Engineer: Which surface of the GrpE protein from Candidatus Berkelbacteria does this antibody Fv cover?

The target sequence is: MKKIVKKKVKKSSKIAELTNLVKIKQAELINLQNRFEAQKKSLFLYANENLILDILPILDNFKRSTEHLPKELENDNWAKGINLIEKQLEEMLKNNGLERIIVEIGNEFDPNLHDAIEGEGEKINEIVLDGYKLNSKVIRPAKVKVN

The starting design is: VH: EVQLQESGPSLVKPSQTLSLTCSVTGDSITRGSWSWIRKFPGNKLEYMGYIDSSGKTFYHPSLKSRISITRDTSKNQHYLQLSSVTTEDTATYYCANQQYDYWGEGTLVTVSA VL: DIVLTQSPATLSVTPGDSVSLSCRASQSVKNKLHWYQQKSHESPRLLIKYADELESGIPSRFSGSGSGTDFTLSINSVETEDFGMYFCQQWRKRRLTFGGGTKLEIK

Co-folded model of the target and the binder:
């Protein structure tokens, strides 16, 4: 009787210990699965980040060219074609999650979105280079001048 | 998947210069601004300053006479120097990116004789 | 200098409770305020941007509200993983400051 009770209690205590260990490991597995799903989502959202960053200087050059278009070429079919190519590139990038950071003269400087290359004031007085977000992540801040 | 890691001495004597390195992987330090923040005993956070993509710096006015933030773009590192330290500079020092969505692990620096 | 005053300093709750943490600015910061969580032995983690925008990857039980001088971080049904320090940060006038923090702890 005494040995049987002692053996049963030891066996029951070990079952409780192993049951608790299983619960701990299940929680750890759930946490690992959640981390893996988060990593997978981030990979899908940002896999093209470096390629998009390499394309942005080309887009910048298109914008600079169209901003400096001579008046005598405003209705030129070649110049209109270049504008259409720029807009197609922007639309393709937008469809892949790229968003331009909207900046207007007189807006307040936002250190999360902007990089002030000149001035120490609080208001934007010039946009030097457009900034961009990829799926809500800032991948390039806008370069601005402040008062 | 930007990663930041602070490194440097954990013990500094009063009146000396505290020097820390922030090593960045997964992004170029020339694409944005990088900040230094410290947490004092008692859980008070203090913004110290930043270095922008062009290498220009901005410092909190209370630290301006003692702080220097520099960088080495070839190593993708930026550095904090804080001169004339006292025991009041004992803190955990963090580096962070411009959007503050990536922080380093932090390094405790104790200033003690 | 914009001072951020967080209250309460410590908040003791049971998991499952819903809580609100306050951040009051000494002058208007409009919506230029972020919220952070810092657990023991971890780095600060961005929770809320621009007073009310939930950061990607942050559980929907977190929410932010307020503008100007009065801001609130709400946690609907606190989980055991939520205990730790919470900080607000403002950046309205290029002089970034942090609040003193609220410690969320188990009752």
């Amino acid at each position: 009787m005494k040995k049987i009770v002692k053996k049963k209690v030891k066996k029951s205590s070990k079952i409780a210990e192993l049951t608790n260990l299983v619960k701990i490991k299940q929680a750890e597995l759930i946490n690992l699965q959640n981390r893996f799903e988060a990593q997978k989502k981030s990979l899908f959202l940002y896999a093209n980040e470096n390629l998009i960053l390499d394309i942005l200087p080309i887009l910048d050059n298109f914008k600079r060219s169209t901003e400096h278009l001579p008046k005598e070429l405003e209705n030129d079919n070649w110049a209109k074609g270049i504008n259409l190519i720029e807009k197609q590139l922007e639309e393709m990038l937008k469809n892949n999650g790229l968003e331009r950071i909207i900046v207007e003269i007189g807006n307040e400087f936002d250190p999360n979105l902007h990089d002030a290359i000149e001035g120490e004031g609080e208001k934007i007085n010039e946009i030097v280079l457009d900034g961009y977000k990829l799926n809500s992540k800032v991948i390039r801040p806008a370069k601005v001048k402040v008062n | 998947e930007v990663q930041l890691q602070e490194s440097g001495p954990s013990l500094v004597k009063p009146s000396q210069t505290l020097s820390l390195t922030c090593s960045v992987t997964g992004d170029s330090i020339t694409r944005g601004s990088w900040s230094w923040i410290r947490k004092f005993p008692g859980n008070k956070l203090e913004y110290m300053g930043y270095i922008d993509s062009s290498g220009k710096t901005f410092y909190h006015p209370s630290l301006k006479s003692r702080i220097s933030i520099t960088r080495d773009t070839s190593k993708n590192q930026h550095y904090l120097q804080l001169s004339s330290v006292t025991t009041e500079d004992t803190a955990t020092y963090y580096c962070a990116n411009q959007q503050y969505d990536y922080w380093g692990e932090g390094t405790l620096v104790t200033v003690s004789a | 200098d914009i001072v951020l005053t967080q209250s309460p300093a410590t908040l003791s709750v049971t998991p499952g409770d819903s809580v609100s943490l306050s951040c009051r600015a000494s002058q208007s910061v409009k919506n230029k305020l972020h919220w952070y969580q810092q657990k023991s032995h971890e780095s600060p983690r961005l929770l809320i941007k621009y007073a009310d925008e939930l950061e990607s990857g942050i559980p929907s039980r977190f929410s932010g509200s307020g503008s100007g001088t009065d801001f609130t971080l709400s946690i609907n049904s606190v989980e055991t993983e939520d205990f730790g320090m919470y900080f607000c940060q403002q950046w309205r006038k290029r002089r970034l400051t942090f609040g003193g923090g609220t410690k969320l702890e188990i009752k």

Analyst: Mainly the loops and short strand from target Glu108 to Glu122, rich in acidic side chains, and a neighbouring nonpolar patch around Val138 and Pro141. Numbering runs sequentially along each chain, not by an antibody scheme. Binder residues are marked heavy-chain or light-chain, and all others are the target's. Every structure and binding outcome here is computed, not measured.

Engineer: What does heavy-chain G32F do?

Analyst: It comes out ahead in the prediction and becomes the working design. Glycine in CDR-H1 only grazes Pro141, whereas phenylalanine lies against Val138, Ile139 and Pro141. Covering that nonpolar patch probably helps. Heavy-chain Arg31 also gains a salt bridge to Glu49 and a hydrogen bond to the Ile139 backbone.

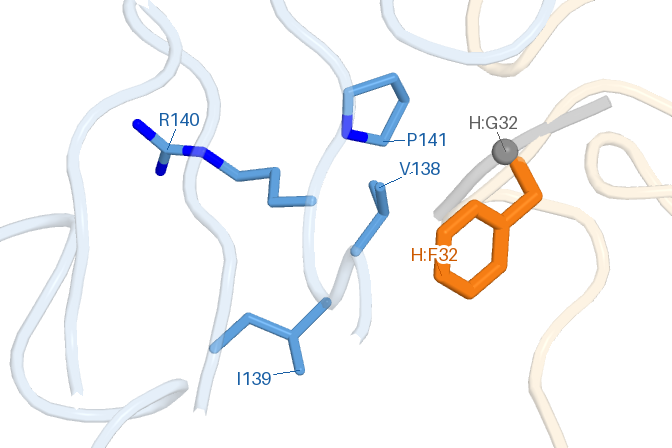
Heavy-chain G32F, with the old residue in gray, the new in orange, and target Val138 to Pro141 in blue. Dashes in these pictures mark polar contacts in a single prediction; the discussion ignores those that don't recur across predictions.

Engineer: And heavy-chain K56S + light-chain R94I?

Analyst: Computed binding goes down sharply. The CDR-H2 lysine rests on Ile117, while the CDR-L3 arginine lies against Phe109, Glu120 and Glu122 and hydrogen-bonds to the Gly119 backbone. The variant cannot be placed reliably. Isoleucine's inability to make side-chain hydrogen bonds may matter, but neither replacement is isolated.

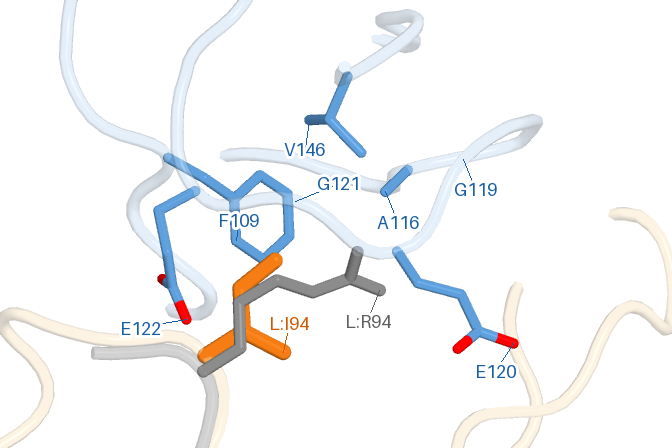
Light-chain R94I, overlaid on the earlier pose, near target Phe109 and Gly119 to Glu122.

Engineer: What about heavy-chain D52N + light-chain W91N?

Analyst: This variant is predicted to bind better, and both replacements are kept. Heavy-chain Asn52 stays against Asp115, removes a negative charge beside it, and bonds to the Ala116 backbone. Light-chain Asn91 keeps tryptophan's contact with Pro111 and trades packing against Asp110 for hydrogen bonds to Asp110 and Asn112. Neutral amides seem to suit this polar stretch, though either could account for the gain.

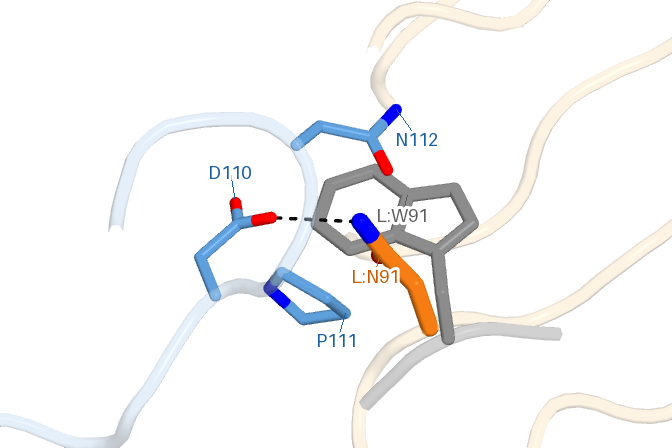
Light-chain W91N beside target Asp110, Pro111 and Asn112.

Engineer: How does heavy-chain R31Y + light-chain R92I + light-chain K93M fare?

Analyst: It falls behind in the prediction. Heavy-chain Tyr31 only brushes the target, giving up arginine's links to Glu49 and Ile139. Light-chain Ile92 loses the salt bridge to Glu108, while light-chain Met93 touches Glu122 as lysine does. Removing positive charges from an acidic interface is a plausible shared cost.

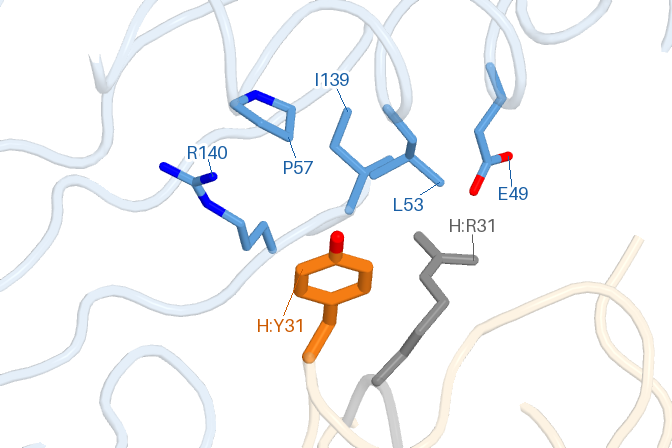
Heavy-chain R31Y with target Glu49, Leu53, Ile139 and Arg140.

Engineer: What happens with heavy-chain S53T?

Analyst: Computed binding goes down. Threonine keeps this CDR-H2 serine's hydrogen bond to Asp115 and adds contact with Pro141. However, heavy-chain Phe32 loses its own contact with Pro141, and heavy-chain Arg31 and Gln98 lose bonds to the target backbone. The extra methyl group may crowd its neighbours.

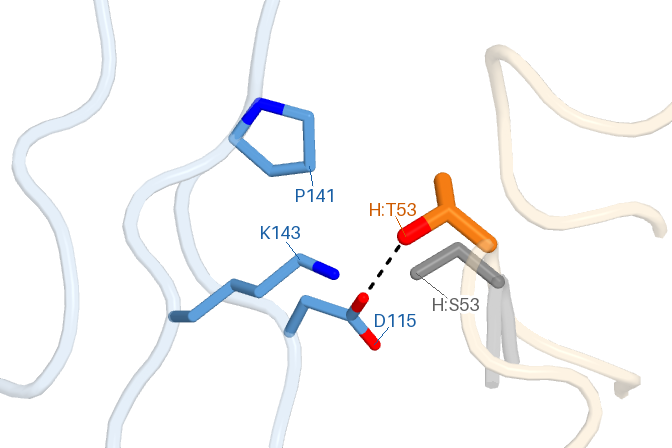
Heavy-chain S53T near target Asp115, Pro141 and Lys143.

Engineer: And heavy-chain N52F + heavy-chain S53W + light-chain R94P?

Analyst: It is predicted to bind far worse, with no dependable pose. The original heavy-chain pair hydrogen-bonds to Ala116 and Asp115, and light-chain Arg94 to Gly119, Gly121 and Glu122. Large rings may not fit beside Asp115, and proline has no hydrogen-bond donor, but their effects cannot be separated.

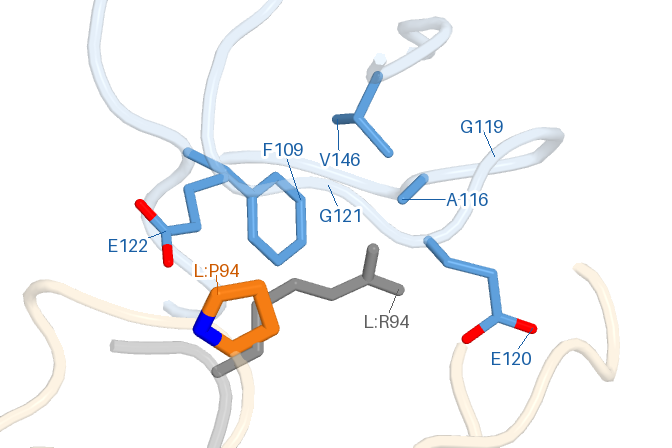
Light-chain R94P with target Phe109 and Gly119 to Glu122.

Engineer: What does light-chain Y50R give?

Analyst: A large drop in computed binding. The CDR-L2 tyrosine lies against Asp110 and hydrogen-bonds to it, while arginine finds no lasting partner. Heavy-chain Gln98 also loses contact with Asn112 and Asp115. Positive charge apparently cannot substitute for the tyrosine's fit.

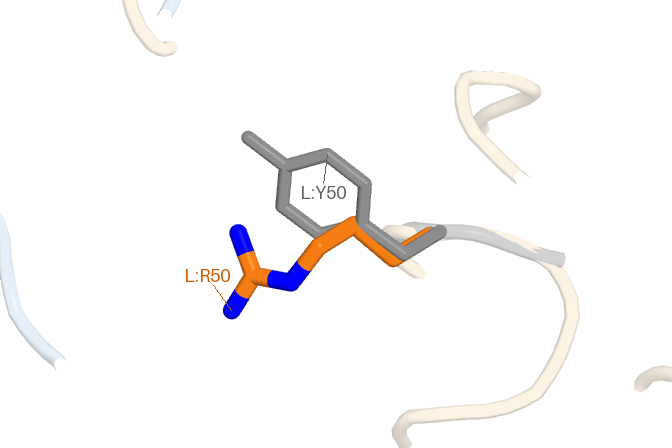
Light-chain Y50R, with the earlier binder overlaid on the new pose and no target residue near enough to draw.

Engineer: How about heavy-chain Y50D+S53L?

Analyst: The pair comes out behind in the prediction. Heavy-chain Tyr50 in CDR-H2 skims Phe109 and Pro111, and aspartate makes no stable contact. Leucine touches Asp115 and Pro141 but cannot supply serine's hydrogen bond. Heavy-chain Arg31 loses Glu49 and Ile139 too. The added acid, the added bulk or both could be responsible.

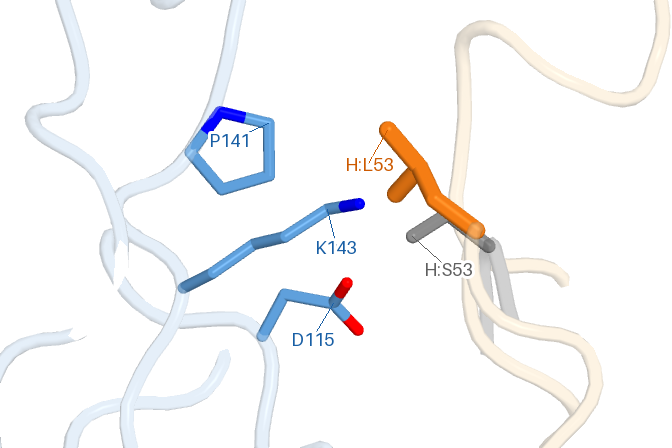
Heavy-chain S53L beside target Asp115, Pro141 and Lys143.

Engineer: And heavy-chain S33N?

Analyst: Computed binding falls steeply. Serine in CDR-H1 hydrogen-bonds to Asp115, whereas asparagine only grazes His114 and Asp115. Heavy-chain Gln98 loses its Asp115 bond as well, suggesting that the longer side chain disturbs a closely fitted network.

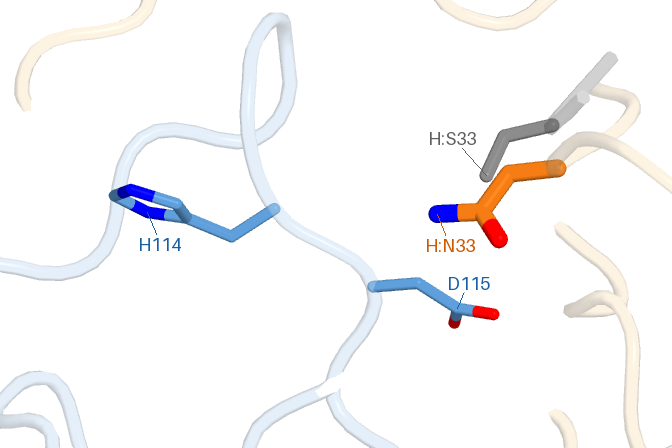
Heavy-chain S33N next to target His114 and Asp115.

Engineer: What about heavy-chain F58D + heavy-chain Y100R + light-chain Y50F?

Analyst: It is predicted to bind worse. Heavy-chain position 58 has no firm contact either way. In CDR-H3, heavy-chain Arg100 replaces a glancing touch on Asn112 with a salt bridge to Glu49, but sits against the like-charged Lys137, and heavy-chain Arg31 loses its own bridge to Glu49. Light-chain Phe50 leaves Asp110 for Asn112. The new bridge thus looks like an exchange, accompanied by other losses.

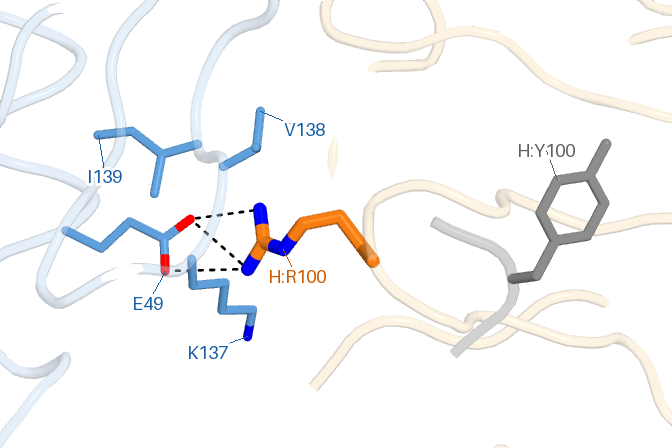
Heavy-chain Y100R near target Glu49 and Lys137 to Ile139, with the earlier binder overlaid on the new pose.

Engineer: How does heavy-chain S53Y+Q98E+Y100Q do?

Analyst: It lands far behind in the prediction, and its pose is too uncertain to show contacts. Heavy-chain Gln98 in CDR-H3 bonds to Asp115 and the backbones of Pro111 and His114. Glutamate would remove its donor group and bring negative charge near Asp115. That may hurt, as may replacing the serine that bonds to Asp115; heavy-chain Tyr100 has little contact to lose.

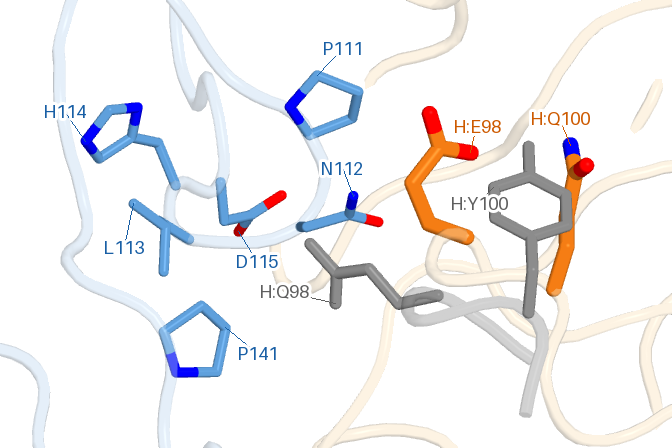
Heavy-chain Q98E+Y100Q with target Pro111 to Asp115 and Pro141.

Engineer: And light-chain Y50F alone?

Analyst: Computed binding goes down. Without its hydroxyl, the ring loses both the hydrogen bond and the packing with Asp110, and meets Asn112 instead. Heavy-chain Phe32 also comes away from Val138 and Ile139, so the hydroxyl may help position the whole binder.

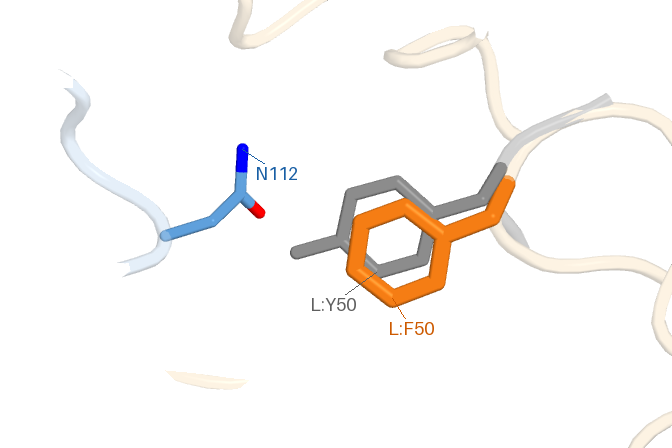
Light-chain Y50F beside target Asn112, with the earlier binder overlaid on the new pose.

Engineer: What does light-chain K32R do?

Analyst: Computed binding goes up, and this becomes the working design. Lysine in CDR-L1 already forms a salt bridge with Asp110. Arginine keeps it, lies against that residue, and hydrogen-bonds to the backbones of Glu108 and Phe109. Since the charge is unchanged, the broader guanidinium group and its extra donors probably explain the gain.

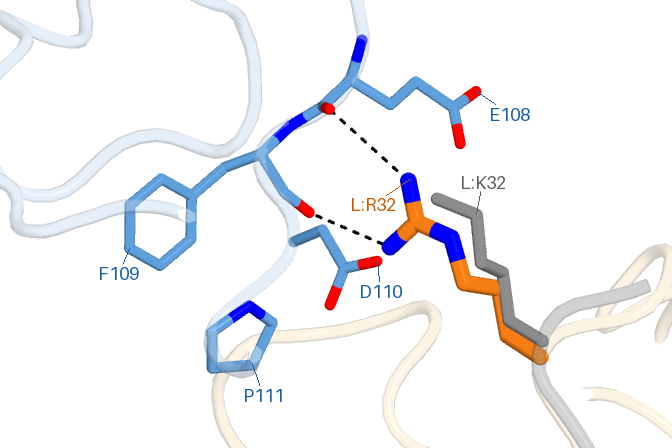
Light-chain K32R with target Glu108 to Pro111.

Engineer: And heavy-chain Q98H?

Analyst: That variant is predicted to bind worse. Histidine rests on Pro111 but makes none of glutamine's hydrogen bonds to Pro111, His114 or Asp115. A rigid ring seemingly cannot reach the partners that the flexible amide does.

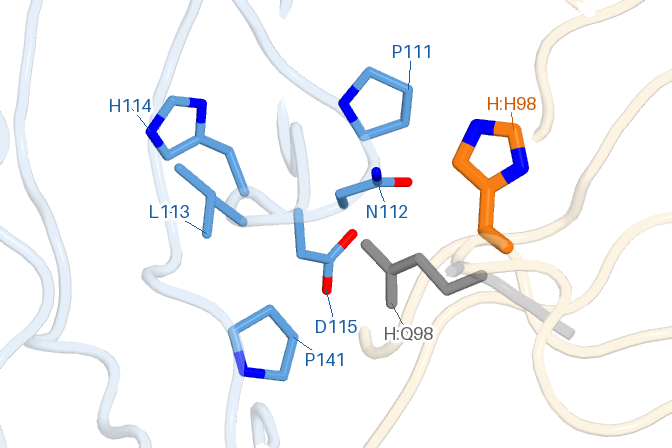
Heavy-chain Q98H among target Pro111 to Asp115 and Pro141.

Engineer: What about heavy-chain Y50R+S54A+K56I?

Analyst: It comes out ahead in the prediction, and all these CDR-H2 replacements join the working design. Arginine bonds to the Pro111 backbone, where tyrosine only skims Phe109. Alanine, like serine, hardly meets Ile117, while isoleucine turns lysine's light touch there into nonpolar packing. The backbone of heavy-chain Ser53 also gains a bond to Asp115. Any of these could contribute.

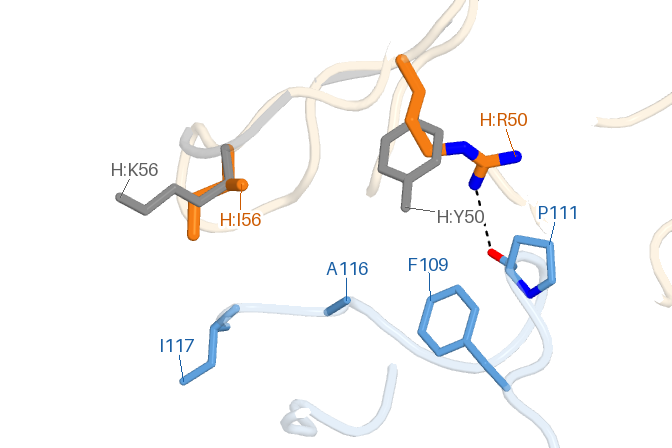
Heavy-chain Y50R+K56I with target Phe109, Pro111, Ala116 and Ile117.

Engineer: How does light-chain Y50K fare?

Analyst: It is predicted to bind worse. Lysine gives up tyrosine's packing and hydrogen bond with Asp110 and ends up near the target's Lys133, where repulsion may add to the cost.

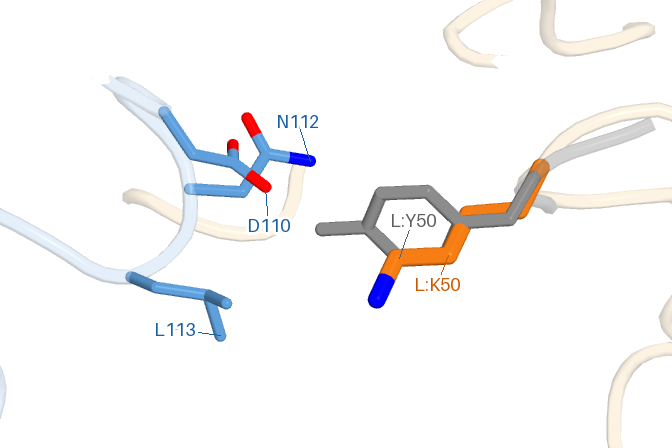
Light-chain Y50K with target Asp110, Asn112 and Leu113.

Engineer: Which design is best overall?

Analyst: The one carrying heavy-chain G32F+Y50R+D52N+S54A+K56I and light-chain K32R+W91N. It is predicted to bind far better than the start, with a confidently modelled interface.

Its sequence is: VH: EVQLQESGPSLVKPSQTLSLTCSVTGDSITRFSWSWIRKFPGNKLEYMGRINSAGITFYHPSLKSRISITRDTSKNQHYLQLSSVTTEDTATYYCANQQYDYWGEGTLVTVSA VL: DIVLTQSPATLSVTPGDSVSLSCRASQSVKNRLHWYQQKSHESPRLLIKYADELESGIPSRFSGSGSGTDFTLSINSVETEDFGMYFCQQNRKRRLTFGGGTKLEIK

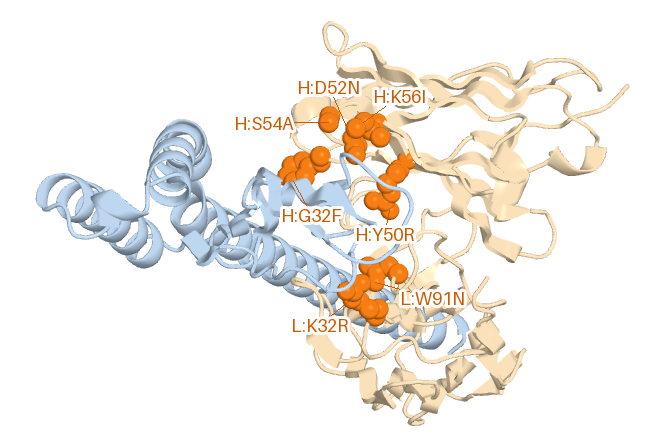
The whole final complex, with the target pale blue, the binder pale orange, and side chains that differ from the start as orange spheres.

Engineer: So what does this target want from a binder?

Analyst: Around Asp115, the predictions favor neutral hydrogen-bonding side chains of particular lengths: heavy-chain Ser33, Ser53 and Gln98. At Asp110 they favor light-chain Arg32 and Tyr50, hydroxyl included, and over Val138, Ile139 and Pro141, the nonpolar ring of heavy-chain Phe32.

With support only from combined replacements, they also favor amides at heavy-chain 52 and light-chain 91, heavy-chain Ile56 against Ile117, and arginines with a partner in reach: heavy-chain Arg31 at Glu49, heavy-chain Arg50 at Pro111, light-chain Arg92 at Glu108, and light-chain Arg94 along Gly119 to Glu122.

They argue against enlarging the serines beside Asp115, putting acids near it, or trading light-chain Tyr50 for a positive charge. Even on this acidic surface, a basic side chain seems to help only where its shape lets it make specific contacts.